# Fitting a nanobody to a DUF1934 protein

The surface this nanobody covers is mostly β-strand, rich in leucines and tyrosines, with polar and charged side chains among them. It belongs to a DUF1934 domain-containing protein from Ligilactobacillus faecis.

Target: MVVKAQEVTITLKTIQTQANDVEEYDLETKGELFQKGETLYLRYEEELEGQTVKTTFKIKDEQLLLTRRERALSSSLDLRPGQLTTTRYQTQYGALYLEVNCLKYTFKRVDEKTGQLKATYELSNGQEILGKYKLRLQFKA

Starting binder: QVQLQESGGGLVQAGGSLRLSCAASGSIGRADVGGWYRQAPGKQREFVAISLLGQTDYAGSVKGRFTISRDNAKNTVYLQMNSLEPEDTAVYYCNVANLVRSYWGQGTQVTVSA

Predicted starting complex, target first:
Amino acid sequence: MVVKAQEVTITLKTIQTQANDVEEYDLETKGELFQKGETLYLRYEEELEGQTVKTTFKIKDEQLLLTRRERALSSSLDLRPGQLTTTRYQTQYGALYLEVNCLKYTFKRVDEKTGQLKATYELSNGQEILGKYKLRLQFKA
Amino acid sequence: QVQLQESGGGLVQAGGSLRLSCAASGSIGRADVGGWYRQAPGKQREFVAISLLGQTDYAGSVKGRFTISRDNAKNTVYLQMNSLEPEDTAVYYCNVANLVRSYWGQGTQVTVSA
């Protein structure tokens, strides 16, 4: 049986702090929500430079895996509270990696079509912190 | 809608240098990723250079000759191209991105004559 995706509005707000500079950026877009086992999927697509770019959030109680796939560049961010993980930016010739330290992570659902994820994390090169982030992701049908 | 605009391309003799710049038409905030790509006639767009929060990588064919950099105060991405070869002839495109959005430039022509 094929699980039918539900259309939702996806709202993301991110606060980035780097060297005392603070930047805020956000996104509001239409996307798809579906559940497979214990994993919730949110995804949306964009048409950029003659290609479809897909962004996917895989959400679990204690993990967010965010992936973005473009023809020339793929990237991933793996947030797991209390664990060091790696973000990866993949090109056709190689990849760049940074360490990810997820300090806070909460995921709450109001119902099957409405929820909110909040996370606080840092990116580092193993020697110094390069950026600090507060992320709020919301979806609603 | 925010767009990126490349500048600094042109015609140069082999062995010469060019510096490409990429600036946004509006506010995009600070992007984690800046990159340069190129497309020669009859070929697919290929990776040239990437900067992720100051960590850099390059295509093997340009490593040591090209340097990507950023000016966070101006929110501008640069590509310094030294020791240019005719094989570097292409349209060069800049890209900036965060985890949820990407922006691409329209491209600037670089032509390297023998």

Every structure and every effect on binding here is a computational prediction, not a measurement. Numbering runs sequentially along each chain, without an antibody scheme. Changed residues are always the binder's, and the partners they touch are the target's.

## Step 1

In CDR2, Leu53 packs against target Leu98, Leu123 and Leu130. In CDR3, Ser102 hydrogen-bonds to Arg68 and Glu70. Does the binder attach better after Leu53→Ser/Ser102→Asn?

Prediction: No, far less well. No reliable pose emerges, and either change could be responsible.

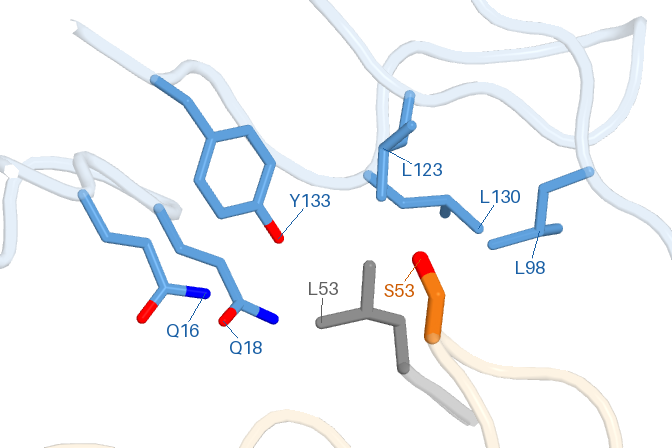
Leu53→Ser (old side chain gray, new orange), overlaid on the earlier pose near target Leu98, Leu123 and Leu130 (blue). Only one of the repeated predictions is pictured each time, with dashes for its possible hydrogen bonds; the text follows the consensus of the predictions, so the two can differ.

## Step 2

In CDR3, Asn95 only grazes target Leu73, and Arg101 brushes Asp26, Leu27 and Arg68. How would a binder carrying Asn95→Trp/Arg101→Gly fare?

Prediction: Likely worse than the running best, with uncertain placement. Such faint contacts do not explain the loss.

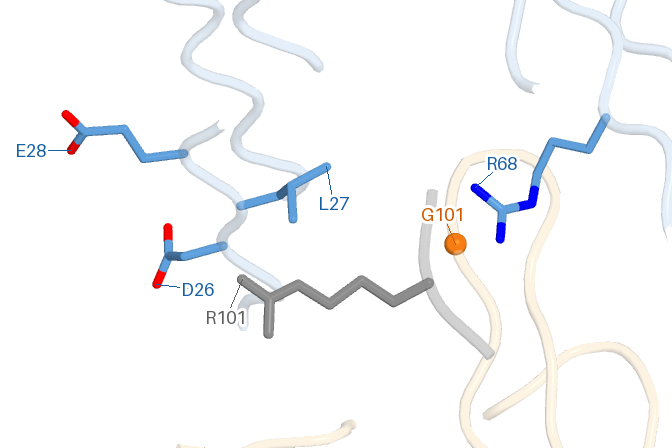
Arg101→Gly near target Asp26, Leu27 and Arg68.

## Step 3

Along CDR2, Ile50 packs against target Leu73, Thr91 and Leu96. Leu53 meets its three leucines, Gln55 touches Leu98, and Thr56 skims Leu96. Does Ile50→Ser/Leu53→Glu/Gln55→Asp/Thr56→Ser help or hurt?

Prediction: It hurts greatly, leaving no dependable pose. So much added polarity at once may suit this greasy patch poorly.

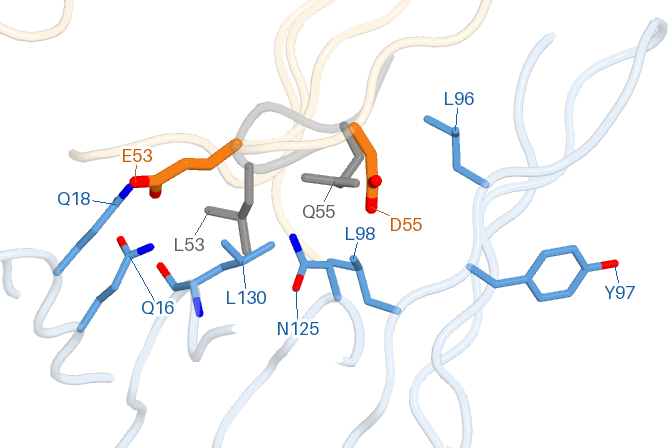
Leu53→Glu/Gln55→Asp, overlaid on the earlier pose near target Leu96, Leu98 and Leu130.

## Step 4

CDR3's Leu99 rests against target Leu66, Leu77 and Tyr89, while Ser102 bonds to Arg68 and Glu70. How would Leu99→Gly/Ser102→Pro alter engagement?

Prediction: It weakens sharply, and the pose is unresolved. Losing both a hydrophobic side chain and a bonding hydroxyl is a plausible cause.

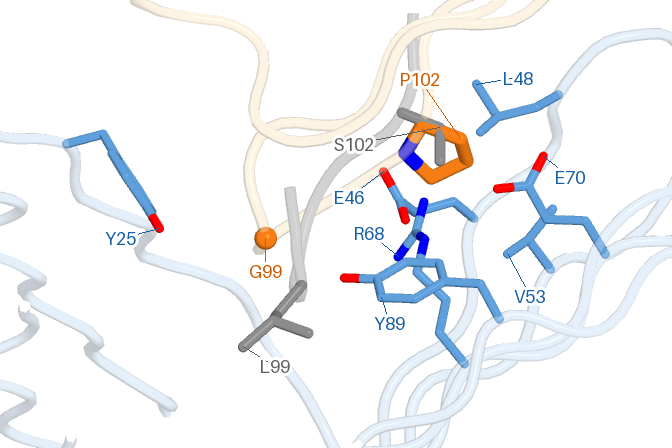
Leu99→Gly/Ser102→Pro, overlaid on the earlier pose near target Arg68, Glu70 and Tyr89.

## Step 5

Beside Leu99 and its hydrophobic pocket, Asn98 leans on target Tyr25. Is Asn98→His/Leu99→Tyr positive, negative or null for affinity?

Prediction: Negative, most likely. No trustworthy pose is found; two aromatic rings may crowd this site.

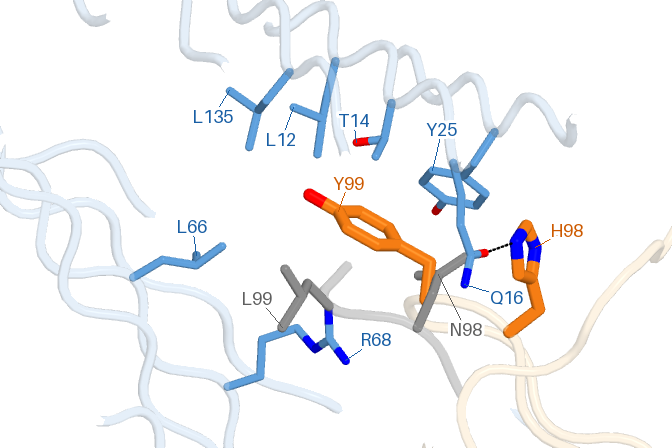
Asn98→His/Leu99→Tyr near target Tyr25, Leu66 and Arg68.

## Step 6

In CDR1, Gly29 grazes target Glu23, and Val33 packs against Leu73 and Tyr89. CDR2's Asp57 touches Leu96, and Arg101 makes only glancing contacts. What is the verdict on Gly29→Ser/Val33→Leu/Asp57→Tyr/Arg101→Lys?

Prediction: Strongly detrimental. Without a credible pose, the cause stays unclear.

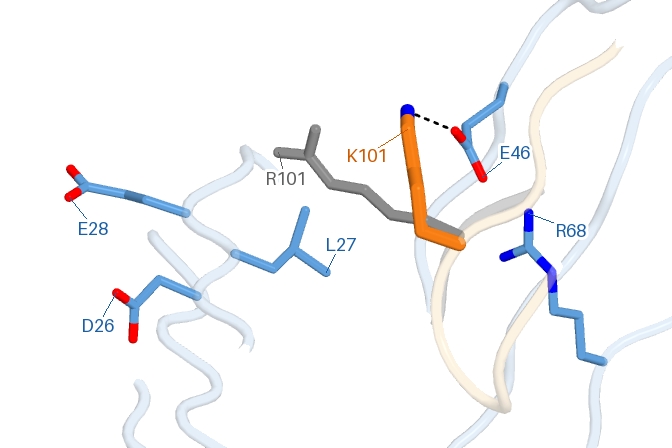
Arg101→Lys near target Asp26, Leu27 and Arg68.

## Step 7

CDR1's Arg30 lies along target Gln16 and Glu23, hydrogen-bonds to Gln18 and forms a salt bridge with Asp21. Asp57 touches Leu96, Asn98 touches Tyr25, and Ser102 bonds to Arg68 and Glu70. Is attachment better after Arg30→Lys/Asp57→Tyr/Asn98→Tyr/Ser102→Arg?

Prediction: No, much poorer, with placement again uncertain. Tyr57 appears in this loss and the previous one, but never alone.

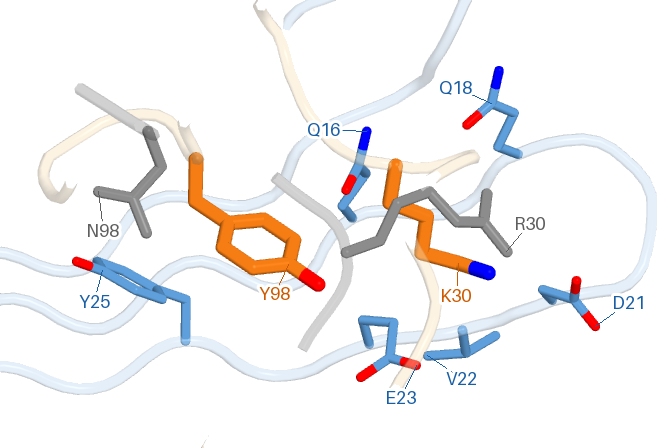
Arg30→Lys/Asn98→Tyr near target Gln18, Asp21 and Tyr25.

## Step 8

Val33, which also touches target Leu73, shares Tyr89 with Leu99, which reaches Leu66 and Leu77. How would the binder fare with Val33→Ile/Leu99→Pro?

Prediction: Likely far better, and this becomes the running best. Ile33 keeps Tyr89, and Pro99 keeps Leu77 and Tyr89. The pose shifts: binder Ser27 gains a hydrogen bond to target Asp21, while binder Arg30 loses its salt bridge there. Proline may stiffen CDR3 in a useful shape, though the changes are not tested separately.

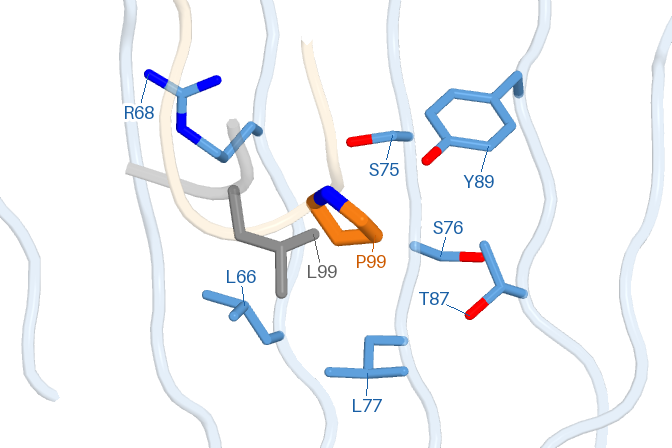
Leu99→Pro near target Leu66, Leu77 and Tyr89.

## Step 9

In the shifted pose, Gly29 skims target Gln16 and Gln18, and Leu53 packs against Asn125 and Leu130. Asn98 makes only light contacts, including Tyr89, and Ser102 bonds to Arg68. Does Gly29→His/Leu53→Glu/Asn98→Asp/Ser102→Arg help or hurt?

Prediction: Neither, so the running best stays. His29 hydrogen-bonds to Gln18, Glu53 bonds to Asn125, and Arg102 forms a salt bridge with Glu70. However, Glu53 sits near target Glu128 and Arg102 near target Arg68, so repulsion may cancel the gains.

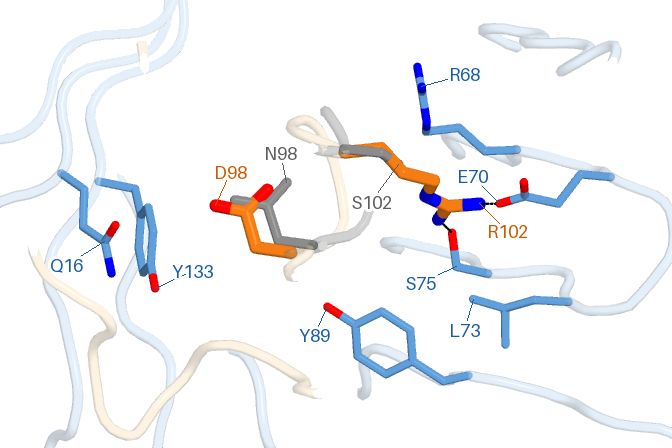
Asn98→Asp/Ser102→Arg near target Arg68, Glu70 and Tyr89.

## Step 10

Ser27 hydrogen-bonds to target Asp21, and Pro99 nestles against Leu77 and Tyr89. What would Ser27→Asn/Pro99→Ala do to engagement?

Prediction: It weakens greatly, with no convincing pose. Alanine may be too small for the pocket, although Asn27 could contribute.

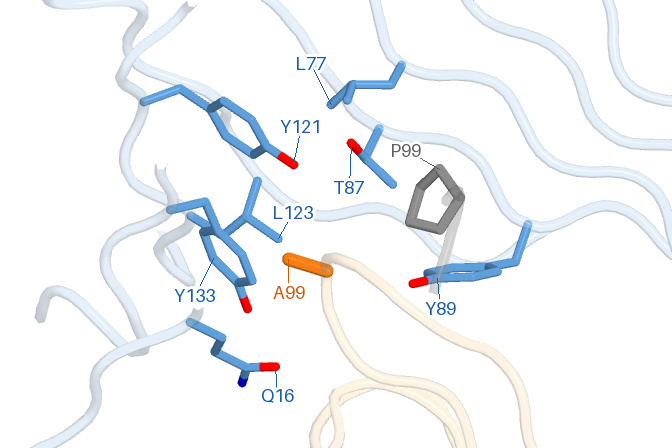
Pro99→Ala, overlaid on the earlier pose near target Leu77 and Tyr89.

## Step 11

CDR1's Ala31 packs against target Leu123 and Leu130, and its backbone bonds to Tyr89. CDR2's Ser51 just reaches Leu96. Is Ala31→Arg/Ser51→Pro positive, negative or null for affinity?

Prediction: Very negative, most likely, and the pose is unreliable. A long charged side chain may fit badly among leucines, or proline may distort CDR2.

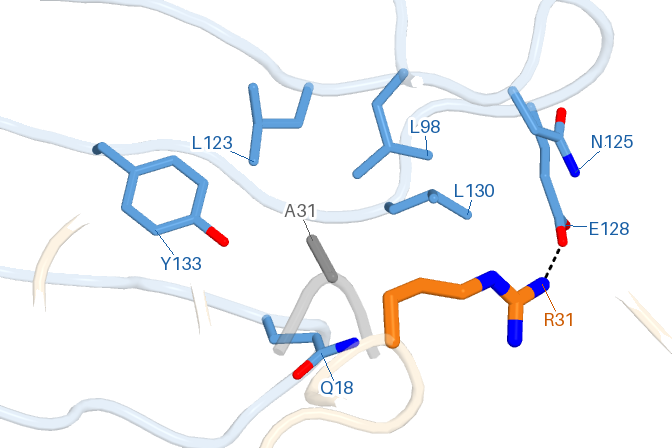
Ala31→Arg near target Leu123 and Leu130.

## Step 12

Leu52 packs against target Tyr89, Leu96 and Leu98, Leu53 against Asn125 and Leu130, and Pro99 against Leu77 and Tyr89. CDR3's Tyr103 bonds to Glu23 and touches Tyr25. What is the verdict on Leu52→His/Leu53→Asn/Pro99→Ile/Tyr103→Pro?

Prediction: Neutral, and the running best stands. His52 keeps the same partners, Asn53 bonds to Asn125, and Pro103 has no lasting contact. Ile99 packs against Leu66, Ser75, Ser76 and Leu77, suggesting that another medium-sized nonpolar side chain can serve here.

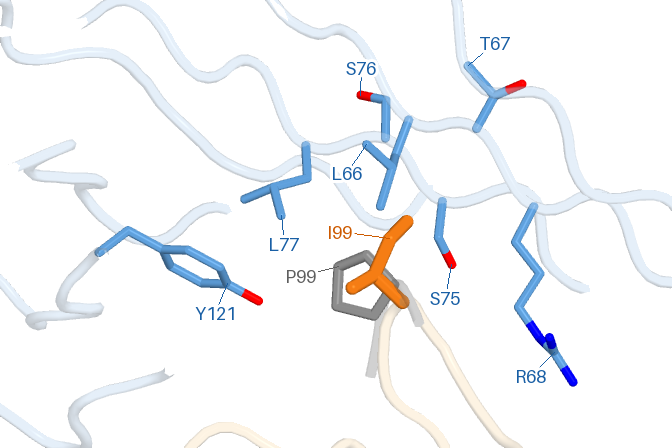
Pro99→Ile near target Leu66, Ser75, Ser76 and Leu77.

## Step 13

Leu53 touches target Asn125 and Leu130. Val100 packs against Thr14 and Leu66, its backbone bonded to Arg68. Arg101 forms a salt bridge with Glu23, Tyr103 hydrogen-bonds to it, and both touch Tyr25. Does the binder attach better after Leu53→Ser/Val100→Ile/Arg101→Lys/Tyr103→Ile?

Prediction: Yes, and all four carry into the new running best. Ser53 bonds to Asn125, Ile100 adds Leu12 and Tyr25, Lys101 keeps the salt bridge, and Ile103 loses steady contact. Fuller packing at 100 may help. Ser53 also appeared in step 1's loss, but with a different companion change and before the pose shifted.

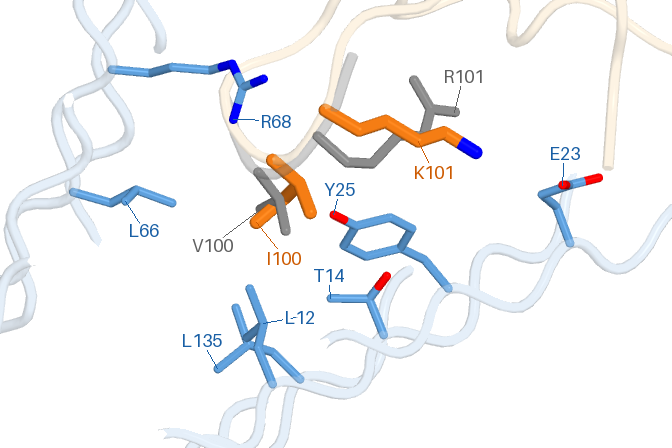
Val100→Ile/Arg101→Lys near target Leu12, Glu23, Tyr25 and Leu66.

## Step 14

Gly29 brushes target Gln16 and Gln18, Ile33 meets Tyr89, and Leu52 covers Tyr89, Leu96 and Leu98. Lys101 pairs with Glu23. How would Gly29→Thr/Ile33→Trp/Leu52→Met/Lys101→Trp fare?

Prediction: Likely far worse than the running best. Thr29 gains a bond to Tyr133 and Trp33 still touches Tyr89, but Met52 loses Tyr89 and Trp101 gives up the salt bridge. Those losses, or the bulk of two tryptophans, may be responsible.

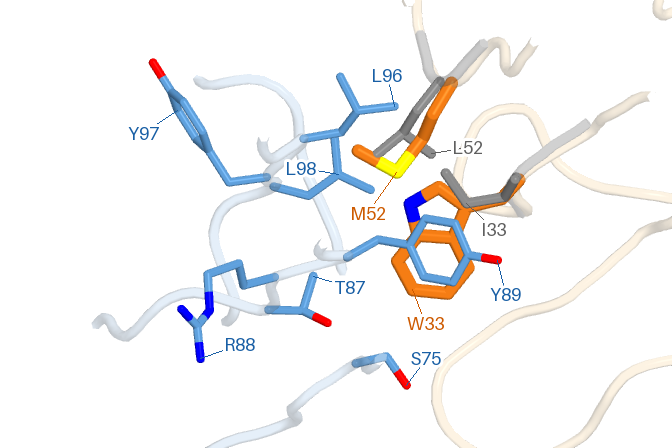
Ile33→Trp/Leu52→Met near target Tyr89, Leu96 and Leu98.

## Step 15

Leu52 holds its three partners, Thr56 skims target Leu96, and Asp57 touches Tyr93 while bonding to Thr91 and the Gly94 backbone. Ile100 lies among Leu12, Thr14, Tyr25 and Leu66. Does Leu52→Tyr/Thr56→Met/Asp57→His/Ile100→Phe help or hurt?

Prediction: It hurts badly, although Tyr52 adds Tyr97 and Phe100 adds Leu77 and Leu135. His57 trades its bonds for contact with Leu96, Met56 makes no steady contact, and binder Phe47 and Ile50 lose target Thr91. The larger side chains may unseat their neighbours.

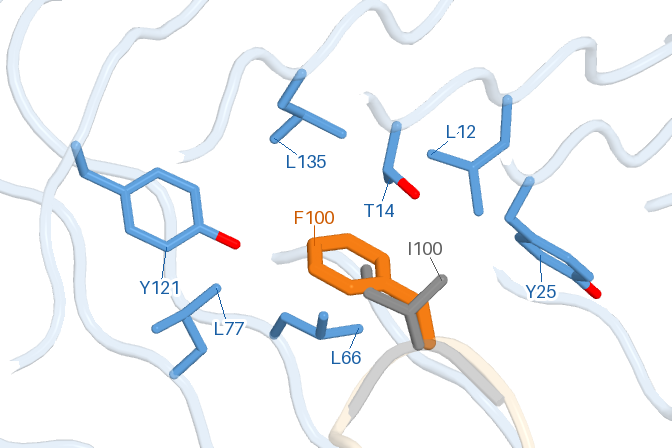
Ile100→Phe near target Leu12, Leu66, Leu77 and Leu135.

## Step 16

Ser27 bonds to target Asp21, while Gly29 hardly reaches Gln16 and Gln18. How would Ser27→Asn/Gly29→Asn alter engagement?

Prediction: It is about unchanged, and neither change is kept. Asn29 bonds to Gln16 and Tyr133, perhaps offsetting bonds lost at Asn27 and binder Ala31. Tolerance of Asn27 points toward Ala99 as the problem in step 10.

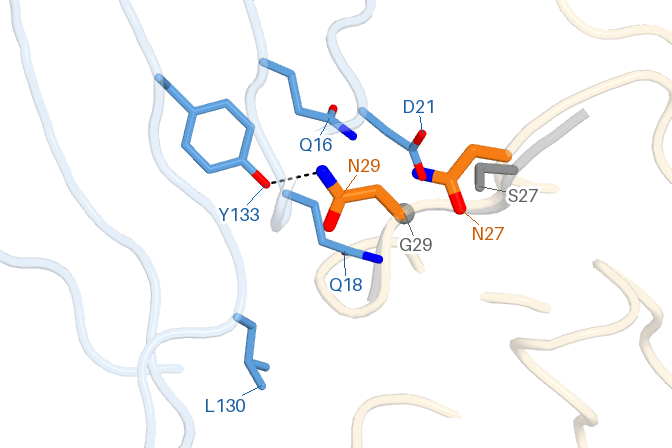
Ser27→Asn/Gly29→Asn near target Gln16, Asp21 and Tyr133.

## Step 17

Asp57 touches target Tyr93 and bonds to Thr91 and the Gly94 backbone; Ser102 bonds to Arg68 and Glu70. Is Asp57→Val/Ser102→Thr positive, negative or null for affinity?

Prediction: Positive, most likely, and both join the running best. Val57 gives up the hydrogen bonds but packs against Tyr93, Gly94 and Leu96. Thr102 keeps both bonds and adds packing against Glu70. Compact branched side chains may fit these sites more snugly, though the credit cannot be divided.

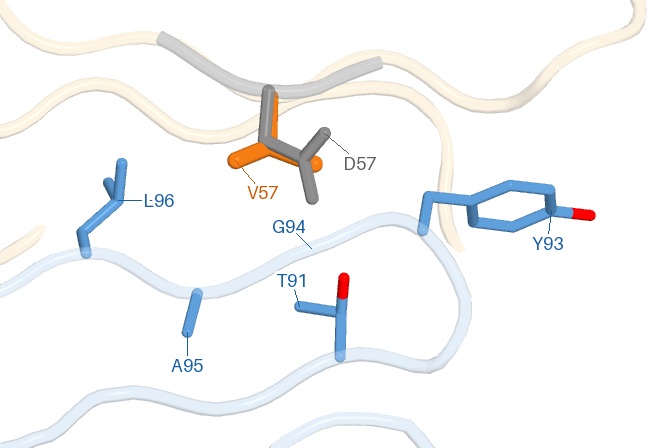
Asp57→Val near target Tyr93, Gly94 and Leu96.

## Step 18

Ser53 hydrogen-bonds to target Asn125, and CDR2's Ala59 rests on Tyr93. What is the verdict on Ser53→Leu/Ala59→Trp?

Prediction: Detrimental. Leu53 exchanges the bond for packing against Leu98 and Leu130, while Trp59 finds no partner beyond Tyr93. The lost bond or the added bulk could explain it.

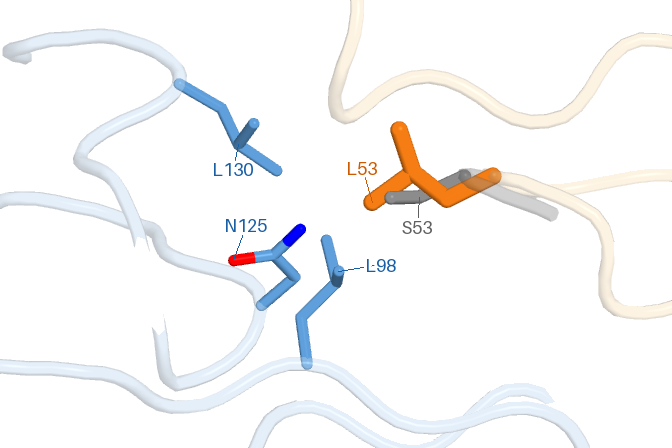
Ser53→Leu near target Leu98, Asn125 and Leu130.

## What does this target want?

The overall best is the step 17 design, which also carries the changes from steps 8 and 13. It has a confidently modelled interface and is predicted to bind far better than the start.

Final binder: QVQLQESGGGLVQAGGSLRLSCAASGSIGRADIGGWYRQAPGKQREFVAISLSGQTVYAGSVKGRFTISRDNAKNTVYLQMNSLEPEDTAVYYCNVANPIKTIWGQGTQVTVSA

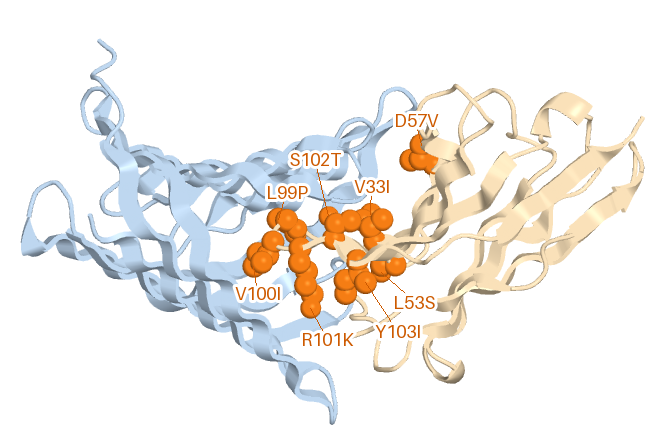
The whole final complex, target pale blue and binder pale orange, with side chains that differ from the start as orange spheres.

The predictions favor moderately sized nonpolar side chains on the hydrophobic strands. Binder Pro99 sits against target Leu66, Leu77 and Tyr89, and binder Ile100 against Thr14 and Tyr25. Binder Ile33, Leu52 and Val57 together cover target Tyr89, Tyr93, Leu96 and Leu98, while little Ala31 meets target Leu123 and Leu130.

Around that core, they favor matched polar partners: a small hydrogen-bonding side chain at binder 53 for target Asn125, a positive charge at 101 for Glu23, and a hydroxyl at 102 for Arg68 and Glu70.

Since changes always come in groups, the cautions are inferences. The predictions disfavor glycine, alanine or tyrosine at binder 99, aromatic bulk at 33, 57, 59 or 100, and arginine at 31. Placing a charge beside a like one brings no predicted gain, and extra contacts alone do not promise a better design.